Scientist: The target is ribose 5-phosphate isomerase B from the Bacteroidota/Chlorobiota group.

Target sequence: MIIPIASDHAGYEAKETTKKILESMGFTPVDFGTHSPDSVDYPDFAIQVAAKVNNGEHNQGILICGSGQGMCMTANKYPNVRGALVYNPDVASITRQHNNANILCLPGRELTKEQLETILNSWFKTEFEGGRHERRVNKIQSLTEKKN

Starting minibinder: SNEERRRQELLKLYQEALAFFKRMLKKSQKRLKKLSKEYRKEYRKYKRQGLSEAEIQRRLRELRQEINDTIEAIAGFQKQIEDAQREIRRLRAQ

Predicted starting complex, target first:
């Protein structure tokens, strides 16, 4: 599976580690940056991944910053994106199973290589359950469209 | 074939990455031009006020840091452009 991935500077080291883990799992990461210091704005990178998942070009994407919050907030502005902030493997499994999360947002300054490995294994091994969870997930978009 | 479809998907994605990095390079170059112009304007202002070089550089420290960060961002995007172009060439040669 080809996986678009991006980070800001704070997530850069975690992104490089994540790319190697993905390759070892047989995936193909394609890196949308950054590779530069603190002068970059994380939304510029987030939208490159989020837009591709939103329009169905890629099934999943990965976004990494310091805390994961800004990437997740930006990604979730897209109606077909379900970005999840994931900091352990249990959250990775649950958000895949129940929320059909399609963008993995990682807190790059808070995770070790071992923690990244366990999160990525749980995320990619876990399938969406459907059923009542699909009904609930569909309400995310249907209820927010009414407000706009 | 599956291998050809995957190669075309990678090509498209690297072409999109390349286009993005070129836009970010251009944006960073424009930002550098703006910051450099502001630096010269502020420097001349402080010089006219009679401030010492040490005082001027203290007042301009944050602007200099922003300029240096932007120069490093430009170099980073240039490297990402080169890397994406190399991947595109590799995939086209298959």
């Amino acid at each position: 599976m080809i996986i678009p991935i991006a980070s800001d500077h704070a997530g850069y080291e975690a992104k490089e580690t994540t790319k190697k883990i993905l390759e070892s799992m047989g995936f193909t990461p394609v890196d949308f940056g950054t590779h530069s210091p603190d002068s970059v704005d994380y939304p510029d990178f987030a939208i490159q991944v989020a837009a591709k998942v939103n329009n169905g070009e890629h099934n999943q994407g990965i976004l990494i910053c310091g805390s994961g919050q800004g990437m997740c907030m930006t990604a979730n502005k897209y109606p077909n994106v379900r970005g999840a902030l994931v900091y352990n493997p249990d959250v990775a499994s649950i958000t895949r199973q129940h929320n059909n999360a399609n963008i993995l947002c990682l807190p790059g300054r808070e995770l070790t290589k071992e923690q990244l490995e366990t999160i990525l294994n749980s995320w990619f091994k876990t399938e969406f359950e459907g059923g009542r969870h699909e009904r609930r997930v569909n309400k995310i978009q249907s209820l927010t469209e009414k407000k706009n | 074939s599956n291998e050809e479809r995957r190669r075309q998907e990678l090509l498209k994605l690297y072409q999109e990455a390349l286009a993005f990095f070129k836009r970010m390079l251009k944006k960073s170059q424009k930002r550098l031009k703006k910051l450099s112009k502001e630096y010269r304007k502020e420097y001349r202002k402080y010089k006219r006020q009679g401030l010492s070089e040490a005082e001027i550089q203290r007042r301009l420290r944050e602007l200099r840091q922003e300029i240096n960060d932007t120069i490093e961002a430009i170099a980073g995007f240039q490297k990402q452009i080169e890397d994406a172009q190399r991947e595109i060439r590799r995939l086209r040669a298959q």

Colleague: Every structure and binding outcome here is computed, not measured.

Scientist: What does L13W/K27N/T70S do to the binder?

Colleague: Predicted affinity is much lower, and no reliable binding pose emerges. In the starting design, L13 on helix 1 nestles among target V30, F32, K52 and H58, where tryptophan may be too bulky. K27N also removes the charge that pairs with target D44, while T70 has little contact to lose.

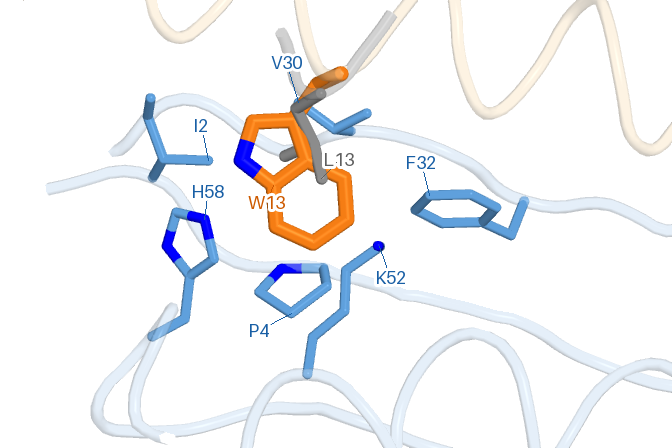
L13W near target V30, F32, K52 and H58, with the old side chain gray, the new one orange and target residues blue. Dashes in these pictures mark polar contacts in a single prediction; the description keeps to bonds found in a majority of the models.

Scientist: And Y14M/F21N/Q80T?

Colleague: Predicted affinity is about unchanged, so the starting design remains the current lead. M14 still rests on target V30, and T80, on helix 2, keeps the contact with target H35. N21 gives up phenylalanine's packing on target F32 and G33, while binder L13 picks up target P4. Losses and gains may cancel.

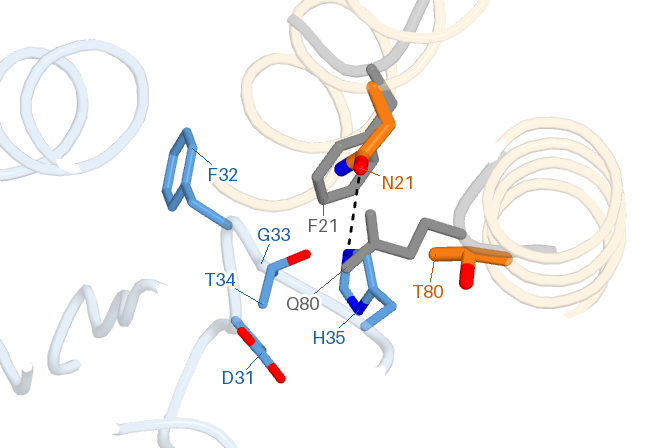
F21N and Q80T beside target F32, G33 and H35.

Scientist: What about L13F/F20Q/A73L?

Colleague: This variant has much lower predicted affinity and no dependable pose. Binder F20 normally lies against target F32, D44, F45 and Q48, and polar glutamine probably cannot replace its ring between two phenylalanines. The larger residues at 13 and 73 could contribute too.

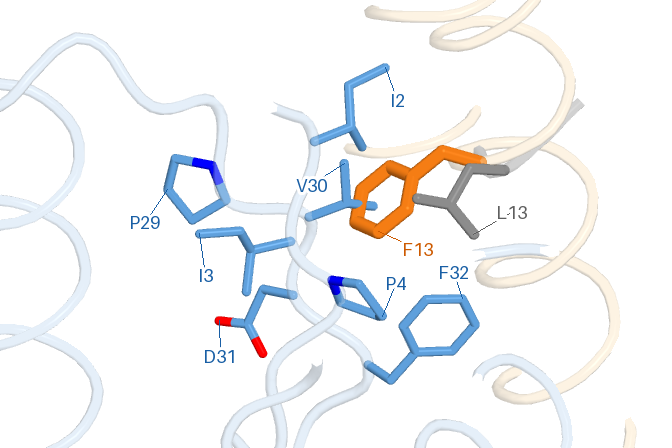
L13F near target P4, V30 and F32, overlaid on the earlier pose.

Scientist: How does A17P/F20H/F77Y fare?

Colleague: Predicted affinity is far lower, with the placement uncertain. Proline can disrupt helix 1 just where A17 meets target F32. The other substitutions add polarity to greasy contacts, at F20's site and where binder F77 meets target V40 and F45.

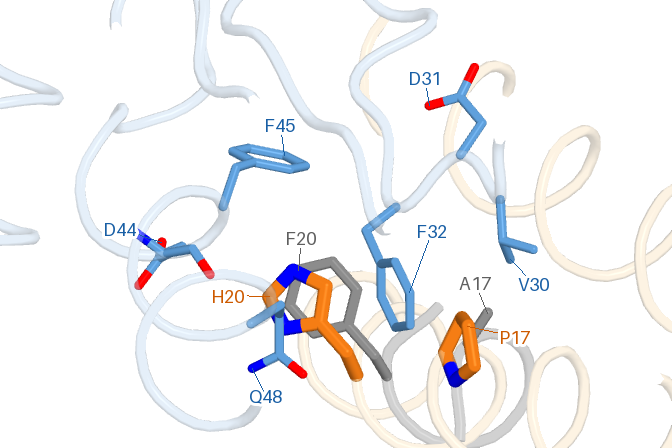
F20H and A17P near target F32, F45 and Q48, overlaid on the earlier pose.

Scientist: Take F20L/M24N.

Colleague: Predicted affinity is much lower, and the complex is poorly defined. Leucine stays hydrophobic but lacks F20's broad, flat face. Asparagine is shorter and less suited to a helix than M24, which leans on target D44. Either could be responsible.

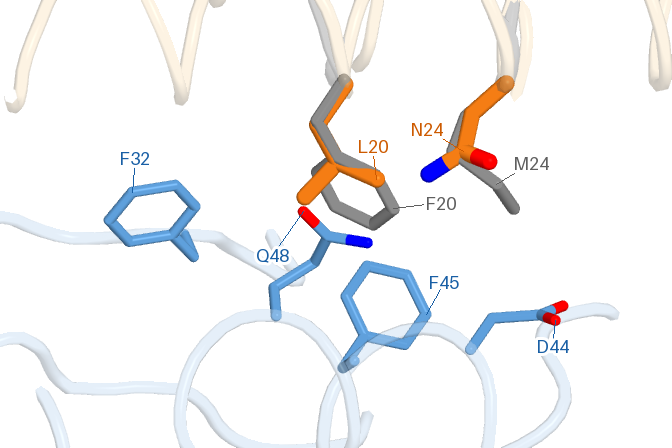
F20L and M24N near target F32, D44 and F45, overlaid on the earlier pose.

Scientist: What happens with R6G/F20K/F77Y?

Colleague: It gives far lower predicted affinity and no trustworthy pose. Glycine cannot make R6's side-chain hydrogen bond to T28, on a target strand. Lysine would bring a charge to the aromatic patch of target F32 and F45, probably a poor exchange even with target D44 nearby.

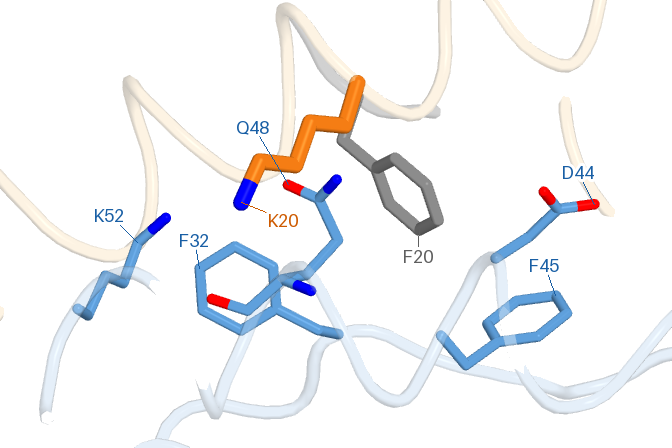
F20K near target F32, D44 and F45, overlaid on the earlier pose.

Scientist: And R6L/F20T/D69N?

Colleague: Predicted affinity is lower, again without a settled pose. Leucine cannot hydrogen-bond to target T28, and small, branched threonine likely leaves much of F20's site empty. Binder D69 only grazes target P37 and S39, so it has little direct contact at stake.

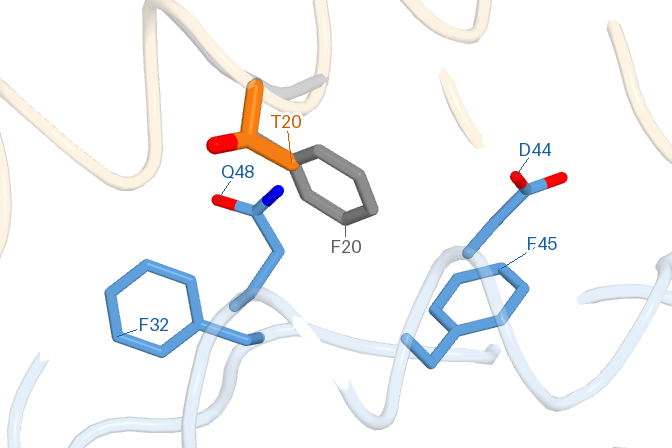
F20T near target F32, F45 and Q48, overlaid on the earlier pose.

Scientist: What does A73R/Q80A give?

Colleague: Higher predicted affinity, making it the current lead. A73 hardly reaches the target loop, whereas arginine hydrogen-bonds to the backbone of S39 there. A80 still touches target H35, as binder F21 now does, though the salt bridge from binder K27 to target D44 disappears. The new hydrogen bond is a plausible cause, but the substitutions come together.

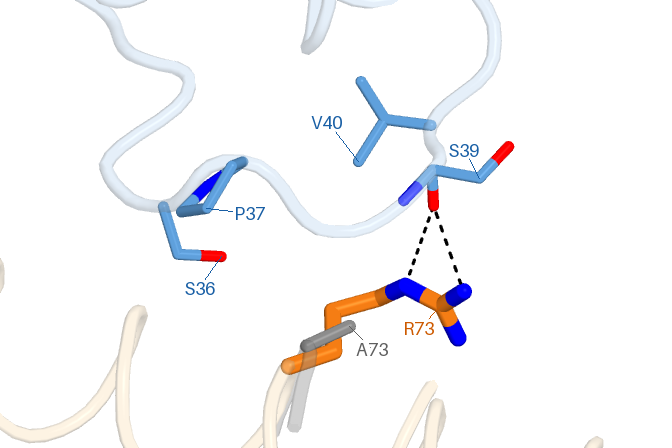
A73R beside target S36, P37, S39 and V40.

Scientist: Next is R23H/D69S/G76K.

Colleague: Predicted affinity is higher, and this becomes the current lead. Lysine at 76 packs against target S36, where glycine offered no side chain, and serine at 69 removes a negative charge near target D38. H23 makes no lasting contact. Binder M24 gains target F45, binder F77 gains target H35, and the K27 salt bridge returns. Better packing and less repulsion may both help.

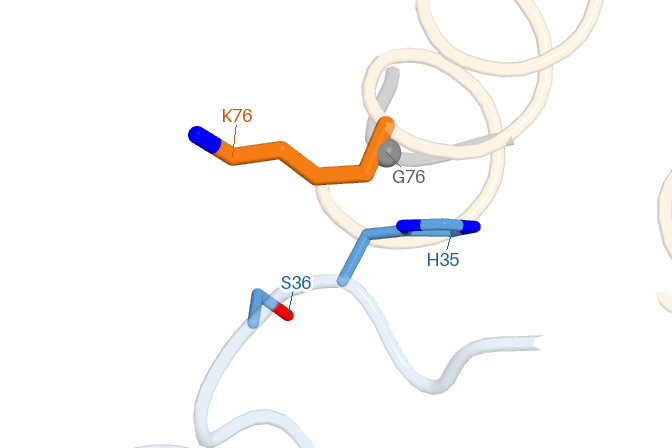
G76K beside target H35 and S36.

Scientist: How about L13A/F20W?

Colleague: Predicted affinity is lower. Tryptophan keeps F20's partners and adds a hydrogen bond to the backbone of target F32. Alanine at 13, however, holds only target V30, losing F32, K52 and H58. Binder R6 also lets go of target T28, and binder E9 of target I2 and H58. That suggests a loosened start to helix 1, though tryptophan may share the blame.

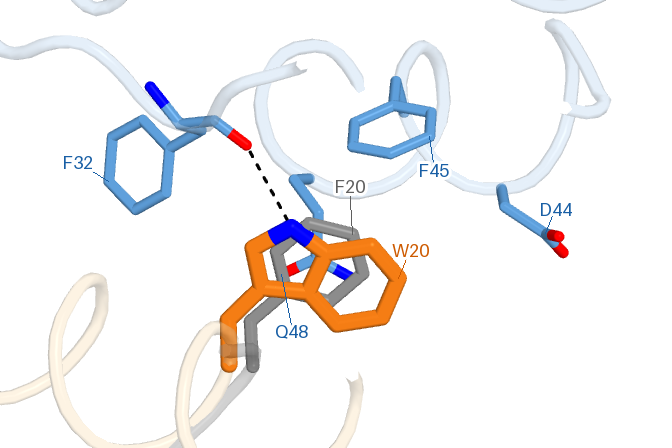
F20W among target F32, D44, F45 and Q48.

Scientist: And L10G/Y14M?

Colleague: The predicted affinity is much lower. Glycine nearly abandons L10's hydrophobic contact with target I2, and the same binder R6 and E9 contacts vanish. M14 still meets target V30. Since Y14M appeared earlier in a neutral variant, L10G is the likelier cause, perhaps also by making the helix floppier.

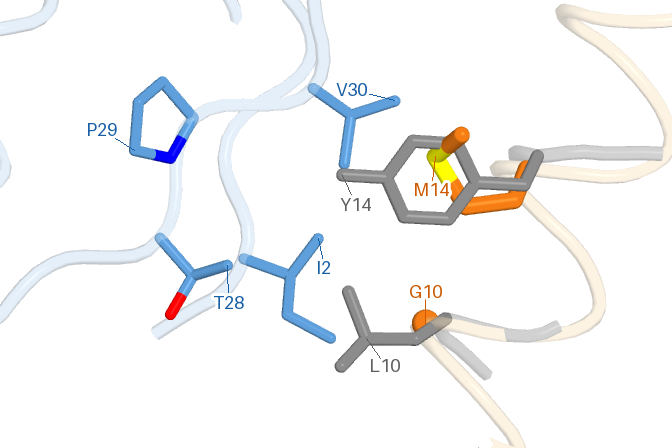
L10G and Y14M near target I2, T28 and V30.

Scientist: What follows from L13Q/Y14Q/E16D?

Colleague: Far lower predicted affinity, with no clear docking position. The glutamines put polar groups where L13 and Y14 cover hydrophobic target V30. Binder E16 packs on target F32 and forms a salt bridge with target K52, and the shorter aspartate may not reach either.

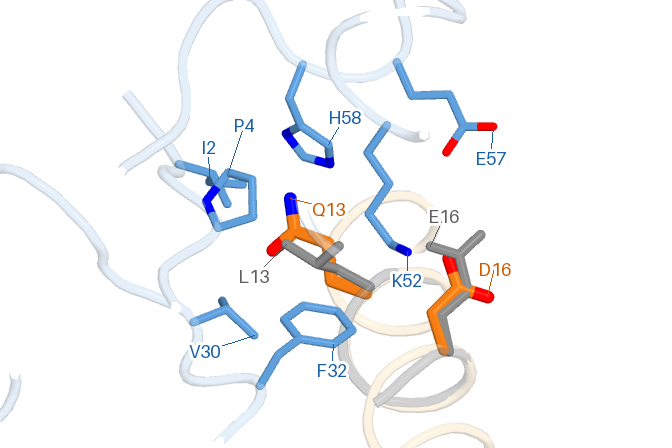
L13Q and E16D near target V30, F32 and K52, overlaid on the earlier pose.

Scientist: Consider A17L/F20N.

Colleague: Predicted affinity is much lower, and the pose is unreliable. Both binder positions lie against target F32. Leucine may crowd a spot that alanine fits, while asparagine removes the neighboring aromatic surface.

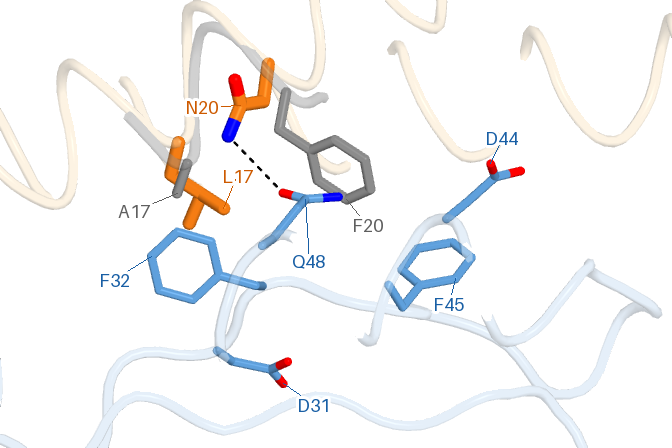
F20N and A17L near target F32, F45 and Q48.

Scientist: What about E9R/S69D/R73A?

Colleague: That variant's predicted affinity is lower. R9 loses glutamate's hydrogen bond to target H58 and only brushes target I2. D69 touches target P37 but puts negative charge back beside target D38, and A73 gives up the bond to the target S39 backbone. Binder F77 and A80 also slip off target H35. This fits the loop contacts mattering, without singling out one.

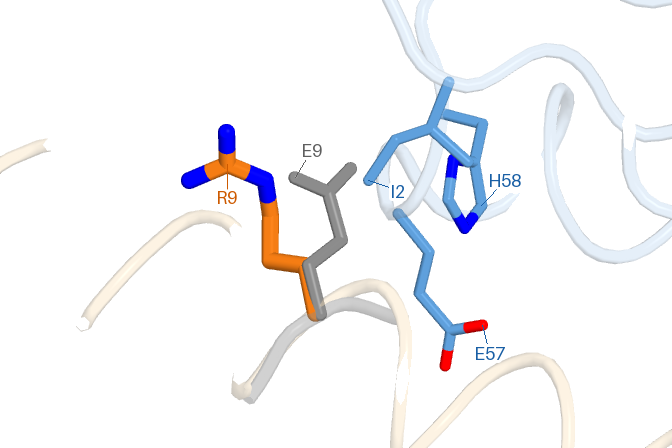
E9R near target I2, E57 and H58.

Scientist: And F20S/E72V?

Colleague: Predicted affinity is far lower, and no convincing complex forms in the model. Serine is probably too small and polar to cover target F32 and F45. Valine, a weak helix former, also replaces E72, which lies against target D38.

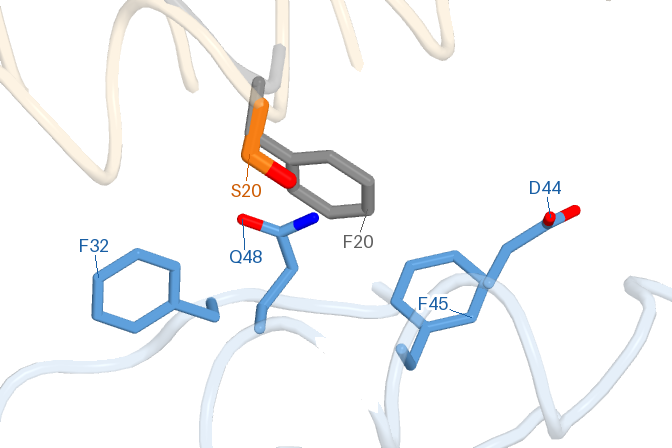
F20S near target F32, F45 and Q48, overlaid on the earlier pose.

Scientist: How does E9A/L13F/F20Q come out?

Colleague: With much lower predicted affinity and an unresolved pose. Alanine cannot make E9's hydrogen bond to target H58. L13F/F20Q also appeared in an earlier variant with this outcome, so disturbing both contacts around target F32 is the stronger suspect.

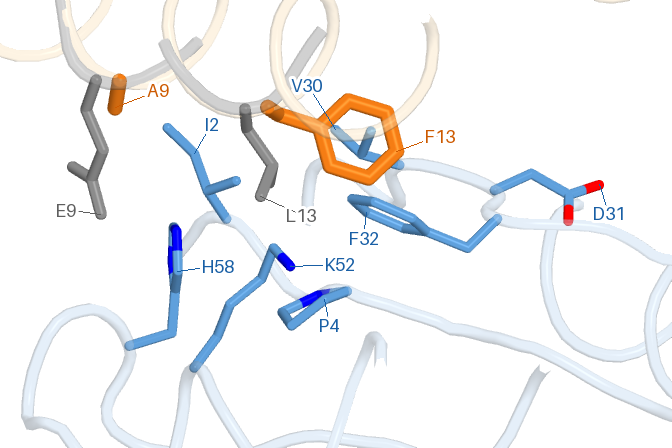
L13F and E9A near target I2, V30, F32 and H58, overlaid on the earlier pose.

Scientist: What does E9A/E72K/R73H do?

Colleague: Predicted affinity is higher, so it takes over as the current lead. Lysine at 72 keeps the packing on target D38 while replacing a like charge with an opposite one, though no salt bridge appears. H73 preserves the bond to the target S39 backbone and adds packing on D38. A9 loses target H58 and most contact with target I2, a loss the loop changes may outweigh.

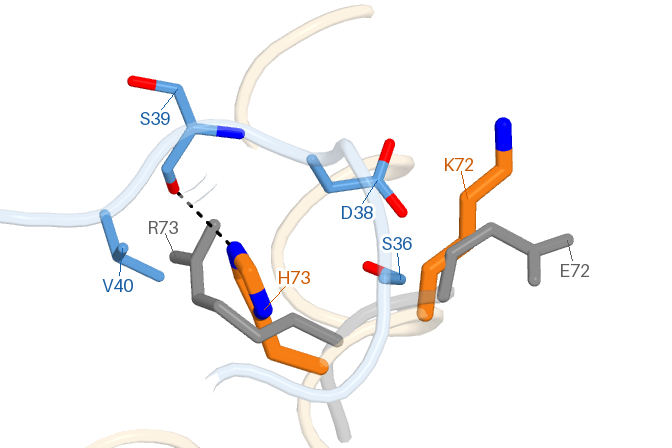
R73H and E72K beside target D38 and S39.

Scientist: And F21Y/K72H/K76I?

Colleague: Predicted affinity is much lower. Y21 keeps its packing and adds hydrogen bonds to target H35 and the target D31 backbone. H72 hydrogen-bonds to target D38, and I76 touches target H35 and S36. These gains do not explain the result. Binder F77 and A80 lose target H35, however, and two positive charges leave the vicinity of D38's loop, which may matter more.

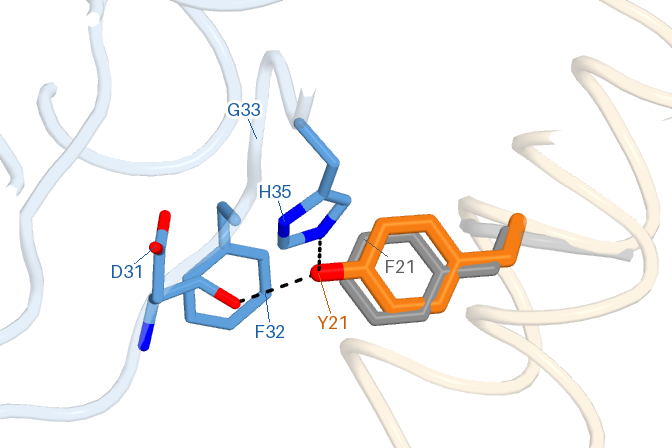
F21Y beside target D31, F32 and H35.

Scientist: Which design is best overall?

Colleague: The current lead, which differs from the start by E9A/R23H/D69S/E72K/A73H/G76K/Q80A. Its predicted affinity is much higher than the starting design's, and its interface is modelled with confidence.

Final sequence: SNEERRRQALLKLYQEALAFFKHMLKKSQKRLKKLSKEYRKEYRKYKRQGLSEAEIQRRLRELRQEINSTIKHIAKFQKAIEDAQREIRRLRAQ

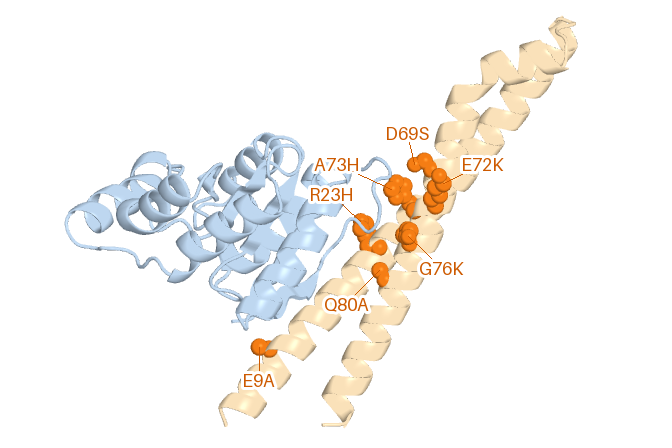
The final complex, with the target pale blue, the binder pale orange and side chains that differ from the start as orange spheres.

Scientist: So what does this target want from a binder?

Colleague: The predictions favor a hydrophobic stripe on helix 1, centered on target F32. It has phenylalanine at 20 against target F32 and F45, leucine at 13 beside target V30 and K52, leucine at 10 on target I2, and small alanine at 17. Around it, binder R6 hydrogen-bonds to target T28 and binder K27 pairs with target D44. Positions 9 and 14 appear more forgiving.

On helix 2, they favor side chains that reach the target loop from H35 to S39: lysines at 72 and 76, histidine or arginine at 73 to bond with the S39 backbone, and uncharged serine at 69. Binder F77 bridges target H35 and F45, with alanine sufficient at 80.

They disfavor acidic residues near target D38, glycine or proline within the stripe, and replacing L13 or F20. Every variant altering either of those has lower predicted affinity, although each carries other substitutions too. Extra hydrogen bonds do not guarantee a predicted gain when existing packing is lost.